# Fitting a minibinder to a YkgJ family protein

An arginine juts from one of the target's helices, and our starting binder surrounds it with acidic and hydrophobic side chains. The target is a YkgJ family cysteine cluster protein from Bacteroidota, possibly just one domain of it, and the binder is a 90-residue, largely helical miniprotein. Every structure and binding effect here is a computational prediction, not a measurement.

Target sequence: MKYQEDLDIAQENKADNKRLGKQMRRTPERKLDEIFHAEHEKAFQDIDCLECANCCKTTSPIFRDVDIKKLAKRFRVKPIQFIDQYLRVDEDEDYVLKLAEPCPFLFDDNSCSVYEDRPRACSEYPHTDRKKMFQIIPLTLTNAEICPAASRIVEAMRNI

Starting binder: MTDEELDERLDEADEKYPELAEELADKKNLSEEKREKFRKWVSSGNPSAIYSERGYELVFSSEEEADEFYDEAYGKEAVRLREEYFEENQ

Structure prediction before any mutation:
Amino acid sequence: MKYQEDLDIAQENKADNKRLGKQMRRTPERKLDEIFHAEHEKAFQDIDCLECANCCKTTSPIFRDVDIKKLAKRFRVKPIQFIDQYLRVDEDEDYVLKLAEPCPFLFDDNSCSVYEDRPRACSEYPHTDRKKMFQIIPLTLTNAEICPAASRIVEAMRNI
Amino acid sequence: MTDEELDERLDEADEKYPELAEELADKKNLSEEKREKFRKWVSSGNPSAIYSERGYELVFSSEEEADEFYDEAYGKEAVRLREEYFEENQ
């Protein structure tokens, strides 16, 4: 994979994530967001998700009811029909892809067949430019093992 | 304040958020099924839609209302503690 070195670095430094998570948690909320936002912009200037698509190949987003309604409309089916065909309820009672790894909507060129109607979980992934980053520190550290952009962002903060 | 002292005080504040959320669930008279979904959303630490949209919608009419509840229940104390720590460790 093109950005495999970023994922390798995240694995190598995984043992330090407990310390890093505490450092992030101790950072004032607005300052943490500012640091993440700045590093998010830097990472995505260099990373092309069409060259990667690792999250689409290896994970499933959560689909909200609004996401399901948009996709059902796109496919000209009822929401329940979309659910029956593509989704299942996981152990947390969230809708997730019935078959993932890879996502059924991922084309061979890494583009998404439903790009304009992506679930919020996909369109905002890896969630490193949102407000209140302190709420999702554990998730962000986990996403760094999957997303090269998230890895670069987390590694930048590890060196501060 | 030391790193460890901040961590402990943030942990104490975190323990209060589920308690206040249970009080709100009581006030809303949520069924046990809805209450369990609300608890899961609360415990995720993420009131946004990236986890489960249904958590906040069981209790709140908008993400903004959920954020206000979080801020009042936990966020104000956590903000104060982090700012105090940061100023002392400049």

That arginine is the target's Arg26, next door to Arg25. Each substitution below changes the binder and is judged against the current lead, the best design so far.

## p.Asn46Gly

Problem: The binder's loop residue Asn46 hydrogen-bonds to the target's Arg130 and touches Ile136. Does p.Asn46Gly make a worse predicted binder than the starting design?

Solution: No, it is predicted to bind about the same. Glycine makes no lasting contact, and the binder's Lys40 loses its salt bridge to the target's Asp92. Nearby, the binder's Ser48 reaches the target's Gln135, perhaps compensating.

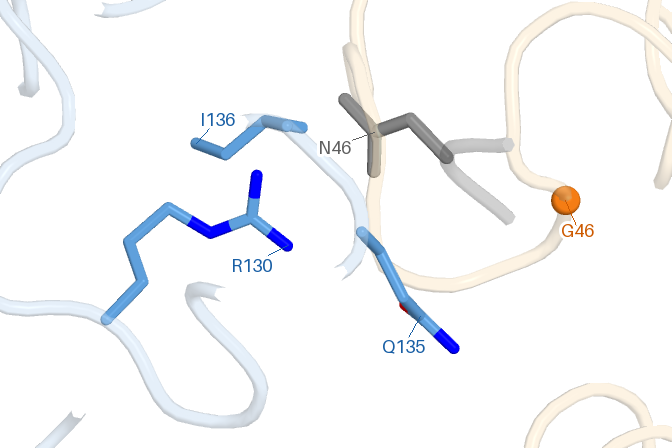
The p.Asn46Gly site beside target Arg130, Gln135 and Ile136, with the old side chain gray, the new one orange and target residues blue. Each close-up shows one of several predicted models, with close polar atoms joined by dashes; the text follows the consensus of the predictions, so the two can differ.

## p.Arg82His

Problem: Arg82, in the binder's fifth helix, hydrogen-bonds to the target's Arg25 backbone, lies against Pro28, Glu29 and Phe134, and pairs its charge with Glu29. Does p.Arg82His compromise modelled binding?

Solution: Yes, it does. Histidine bonds to the backbone of Arg25 and Arg26 but misses Glu29 and Phe134. It probably lacks the reach and charge to replace arginine.

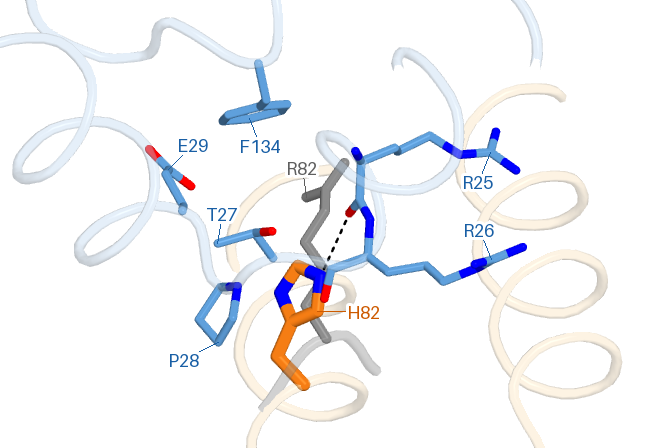
The p.Arg82His site with target Arg25 through Glu29 and Phe134.

## p.Asp3Trp

Problem: Asp3, in the binder's first helix, rests against the target's Arg26 and forms a salt bridge with it. Does p.Asp3Trp sacrifice predicted binding strength?

Solution: Yes, a great deal of it. The mutant has no reliable placement on the target, so its contacts cannot be read. Lost charge and added bulk are both plausible causes.

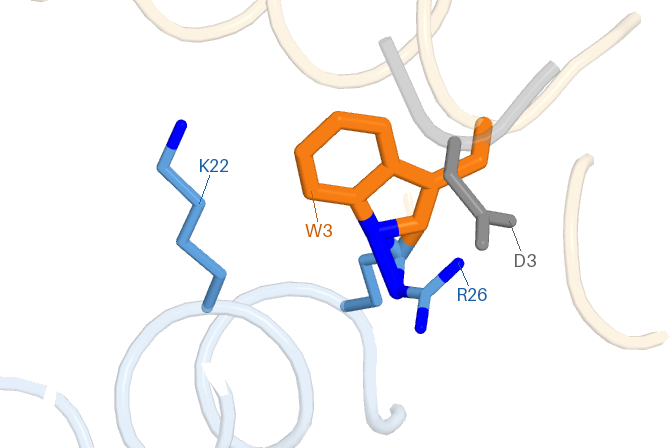
The p.Asp3Trp site with target Lys22 and Arg26.

## p.Arg54Phe

Problem: Arg54, in the binder's third helix, forms a salt bridge with the target's Asp65. Is the predicted binding any worse after p.Arg54Phe?

Solution: No, it is about the same. Phenylalanine finds no stable partner, and the binder repositions, with its Tyr51 replacing its Ile50 against the target's His127. The salt bridge appears dispensable.

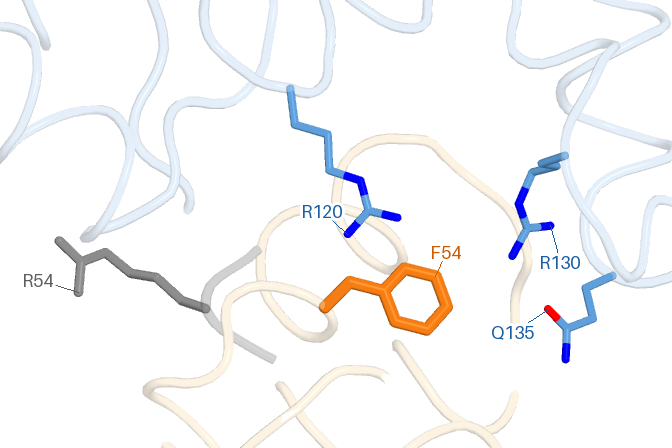
The p.Arg54Phe site with target Arg120, Arg130 and Gln135, the old binder superimposed on the new pose.

## p.Asp7Glu

Problem: The binder's Asp7 also pairs with the target's Arg26 from the first helix. Does p.Asp7Glu compromise computed binding relative to the current lead?

Solution: Yes, it weakens it. The longer acid switches to Arg25, and binder Lys40 loses its bridge to target Asp92. Arg25 already has acidic partners, so the trade probably gains less than it costs at Arg26.

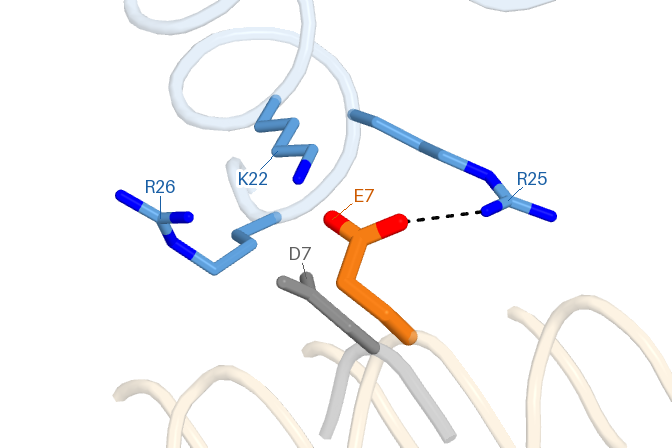
The p.Asp7Glu site with target Lys22, Arg25 and Arg26.

## p.Leu6Glu

Problem: Leu6, on the same binder helix, lies against the target's Arg26. Does p.Leu6Glu give up modelled binding strength?

Solution: Yes, the predicted loss is large, and no dependable complex emerges. An acid near arginine sounds attractive, but leucine's nonpolar contact may help seat this version of the binder.

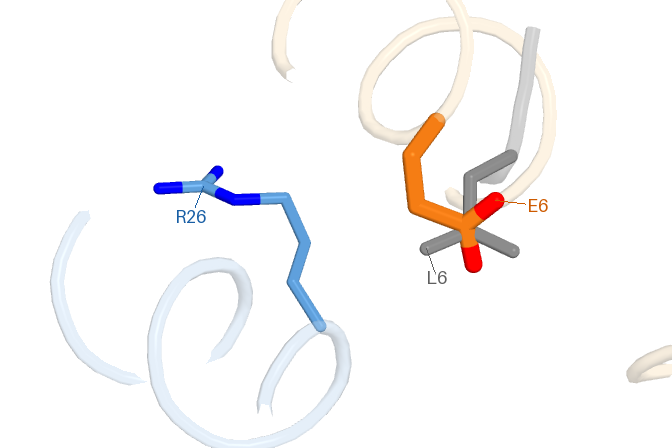
The p.Leu6Glu site with target Arg26.

## p.Tyr51Leu

Problem: The binder's loop residue Tyr51 touches the target's Leu139. Does p.Tyr51Leu leave a worse predicted binder?

Solution: No, it performs about the same. The binder settles differently, Leu51 takes over the target's His127 from binder Ile50, and the bridge between binder Arg54 and target Asp65 disappears. This loop seems to have several comparable fits.

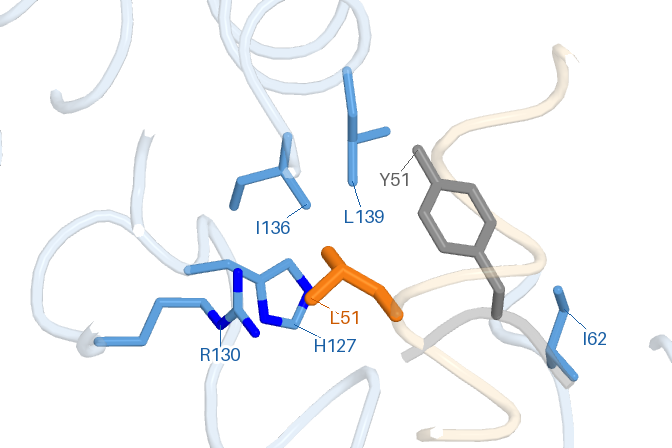
The p.Tyr51Leu site with target Ile62, His127, Arg130, Ile136 and Leu139.

## p.Gly75Ala

Problem: Gly75, in the binder's fifth helix, only grazes the target's Glu29. Does p.Gly75Ala compromise predicted binding?

Solution: Yes, it does. Alanine merely brushes the target's Phe134, while the binder's Glu57 moves near the like-charged target Asp65. That repulsion might contribute, but the contacts offer no clear explanation.

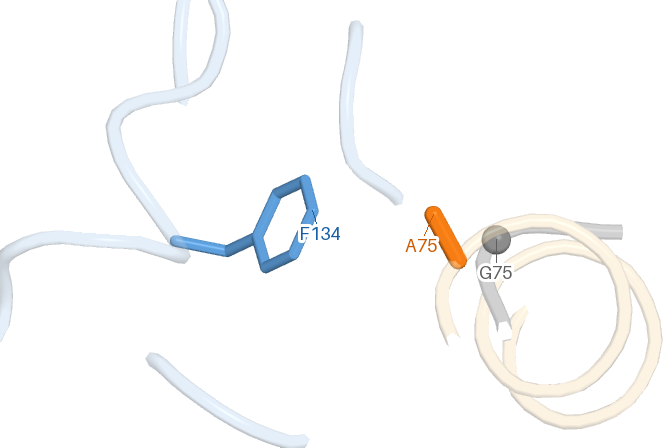
The p.Gly75Ala site with target Phe134.

## p.Arg54Gln

Problem: The current lead still pairs its Arg54 with the target's Asp65. Does p.Arg54Gln sacrifice computed binding strength?

Solution: No, strength is roughly preserved. Glutamine holds no consistent contact, and binder Tyr51 leaves target Leu139. With both aromatic and neutral polar replacements tolerated, the charge here probably contributes little.

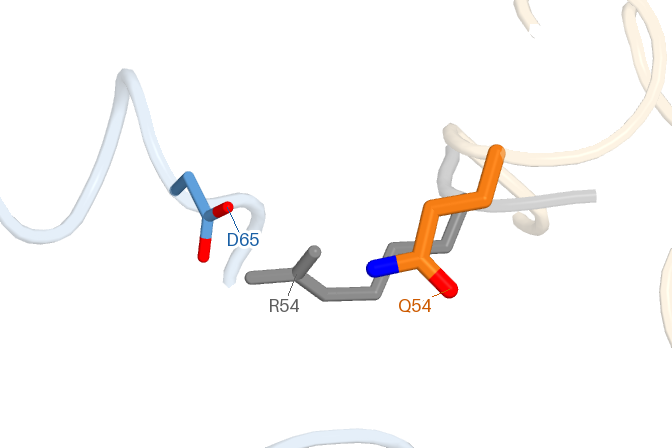
The p.Arg54Gln site with target Asp65.

## p.Val79Asp

Problem: Val79, in the binder's fifth helix, sits against the target's Glu29. Is the mutant carrying p.Val79Asp expected to bind worse than the current lead?

Solution: No, it is predicted to bind better and becomes the current lead. Aspartate hydrogen-bonds to the Glu29 backbone, while binder Arg82 settles against target Arg26 and Thr27, clear of Arg25's positive charge. These gains apparently outweigh placing two acids together.

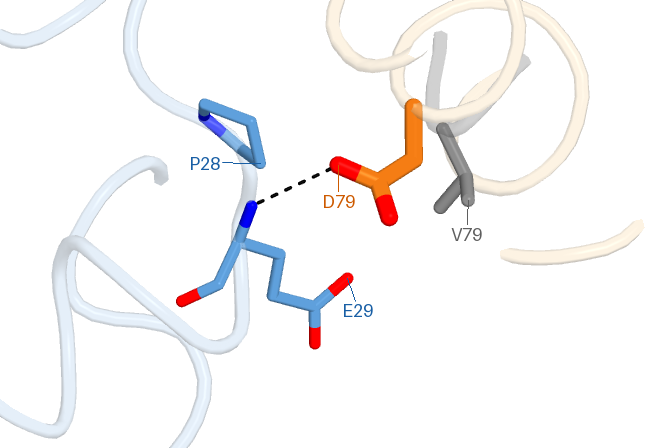
The p.Val79Asp site with target Pro28 and Glu29.

## p.Asp14Glu

Problem: Asp14, in the binder's first helix, forms a salt bridge with the target's Arg25. Does p.Asp14Glu compromise modelled binding?

Solution: No, it is a predicted improvement and joins p.Val79Asp in the current lead. The bridge survives and binder Ile50 regains target His127, though binder Leu10 loses its backbone hydrogen bond to Arg25. Extra reach may let the charges pair more comfortably.

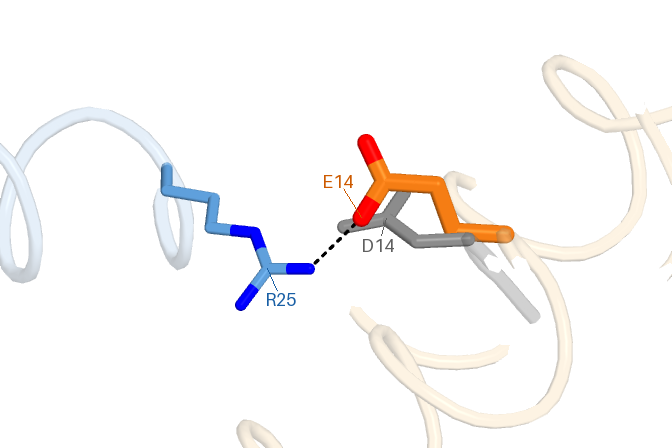
The p.Asp14Glu site with target Arg25.

## p.Gly75Ser

Problem: In the current lead, Gly75 makes no persistent contact with the target. Does p.Gly75Ser cost predicted binding strength?

Solution: No, strength holds about level, and glycine stays. Serine meets the target's Phe134, while other contacts come and go. Alanine's earlier setback therefore seems unlikely to reflect a simple lack of room, although the binder has changed since then.

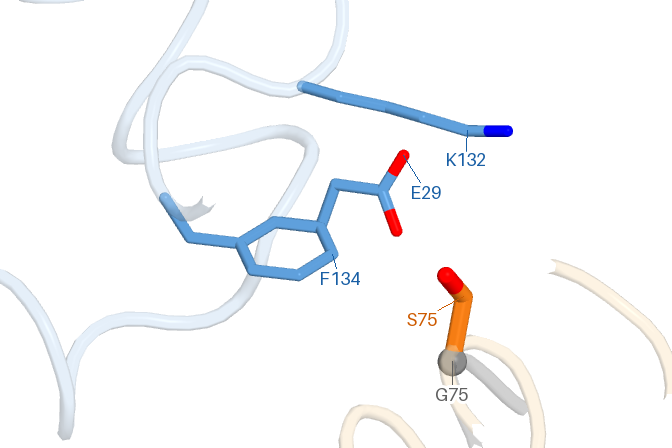
The p.Gly75Ser site with target Glu29, Lys132 and Phe134.

## p.Asp67Glu

Problem: Asp67, in the binder's fourth helix, leans on the target's Lys132. Does p.Asp67Glu make the predicted binding worse?

Solution: No, it is about the same, so aspartate remains. Glutamate only skims the target's Gln135, and binder Lys37 gains contact with target Glu93. Length seems to offer no advantage here.

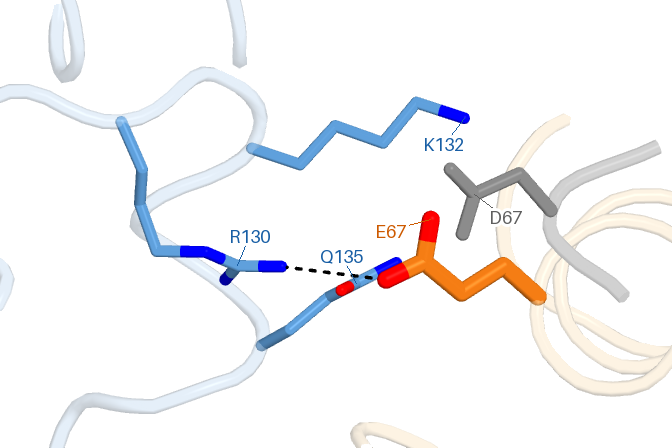
The p.Asp67Glu site with target Arg130, Lys132 and Gln135.

## p.Asn46Gly with Asp79 and Glu14

Problem: The binder's Asn46 now rests against the target's Gln135, without its original bond to Arg130. Does p.Asn46Gly compromise computed binding in this setting?

Solution: No, it improves the prediction and is carried forward. Glycine again has no lasting contact, but binder Tyr51 moves from target Leu139 to Arg120, and binder Lys37 forms a salt bridge with target Glu93. Glycine may let the loop adjust, and unlike before, there is no Arg130 bond to give up.

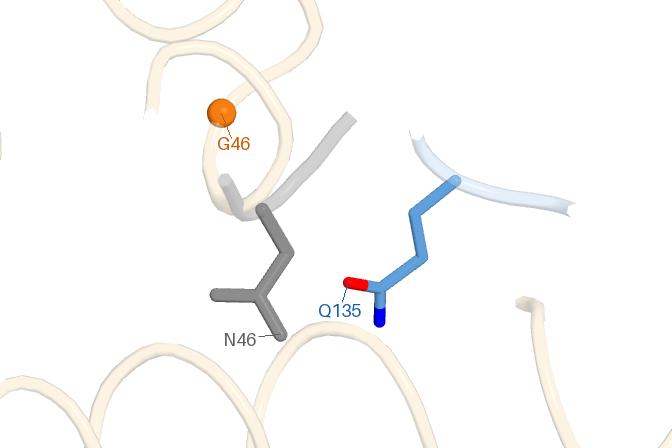
The p.Asn46Gly site with target Gln135.

## p.Pro47Ala

Problem: Pro47, beside the binder's new glycine, makes only glancing contact with the target's Gln135. Does p.Pro47Ala sacrifice modelled binding strength?

Solution: Yes, strength drops. Alanine brushes the target's Ile136, and binder Tyr51 loses target Ala121 and His127, including a hydrogen bond to the histidine. Proline's rigid ring probably shapes the loop that presents the tyrosine.

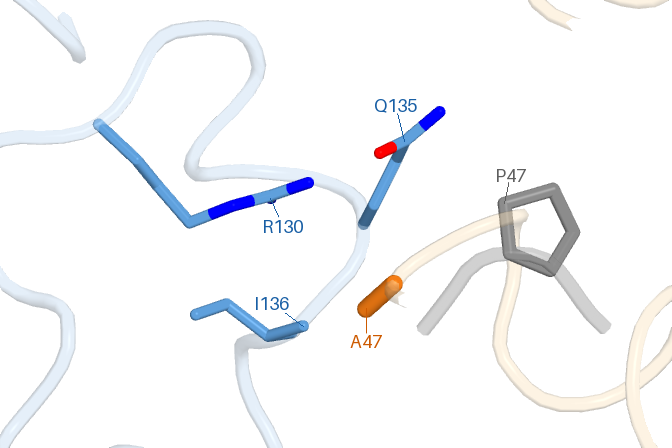
The p.Pro47Ala site with target Arg130, Gln135 and Ile136.

## p.Leu6Glu with Asp79, Glu14 and Gly46

Problem: The binder's Leu6 still lies against the target's Arg26. Is this lead a worse predicted binder after p.Leu6Glu?

Solution: No, it is expected to bind about the same, and leucine stays. Glutamate keeps the Arg26 contact, joined by binder Leu10. The accumulated substitutions may now steady the complex enough to absorb a change that was very costly earlier.

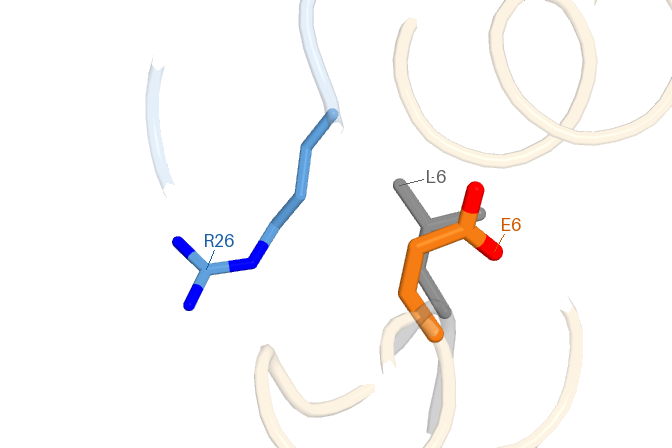
The p.Leu6Glu site beside target Arg26.

## What this target wants from a binder

The best design carries p.Asp14Glu, p.Asn46Gly and p.Val79Asp. It is predicted to bind far better than the starting binder, with a confidently modelled interface.

Final binder: MTDEELDERLDEAEEKYPELAEELADKKNLSEEKREKFRKWVSSGGPSAIYSERGYELVFSSEEEADEFYDEAYGKEADRLREEYFEENQ

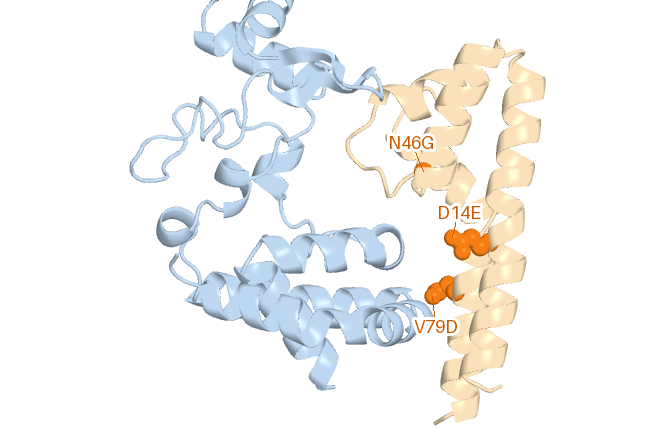
The final complex, with the target pale blue, the binder pale orange and the side chains that differ from the start as orange spheres.

The predictions favor a row of well-placed acids facing the target's adjacent arginines. The binder's Asp3 and Asp7 pair with Arg26, while its Asp11 and Glu14 pair with Arg25. Length matters by position: aspartate does better at 7, glutamate at 14. Leucine is the safer choice at 6, though its importance depends on the rest of the binder.

Along the target's Arg25 to Glu29 stretch, the models favor backbone hydrogen bonds from the binder's Asp79 and long-reaching Arg82, which also touches target Phe134.

In the binder's loop, they favor flexible Gly46 beside rigid Pro47, at least once Asp79 and Glu14 are present. Its Tyr51 then nestles among the target's Ile62, Arg64, Arg120, Ala121 and His127, hydrogen-bonding to Glu124 and His127. Leucine at 51 was tested only before that arrangement formed.

Binder positions 54 and 67 tolerate the replacements tried. The predictions argue against tryptophan at 3, histidine at 82, and alanine at 47 or 75. They also favor retesting a substitution whenever the lead changes, because the same side chain can fare quite differently in a new setting.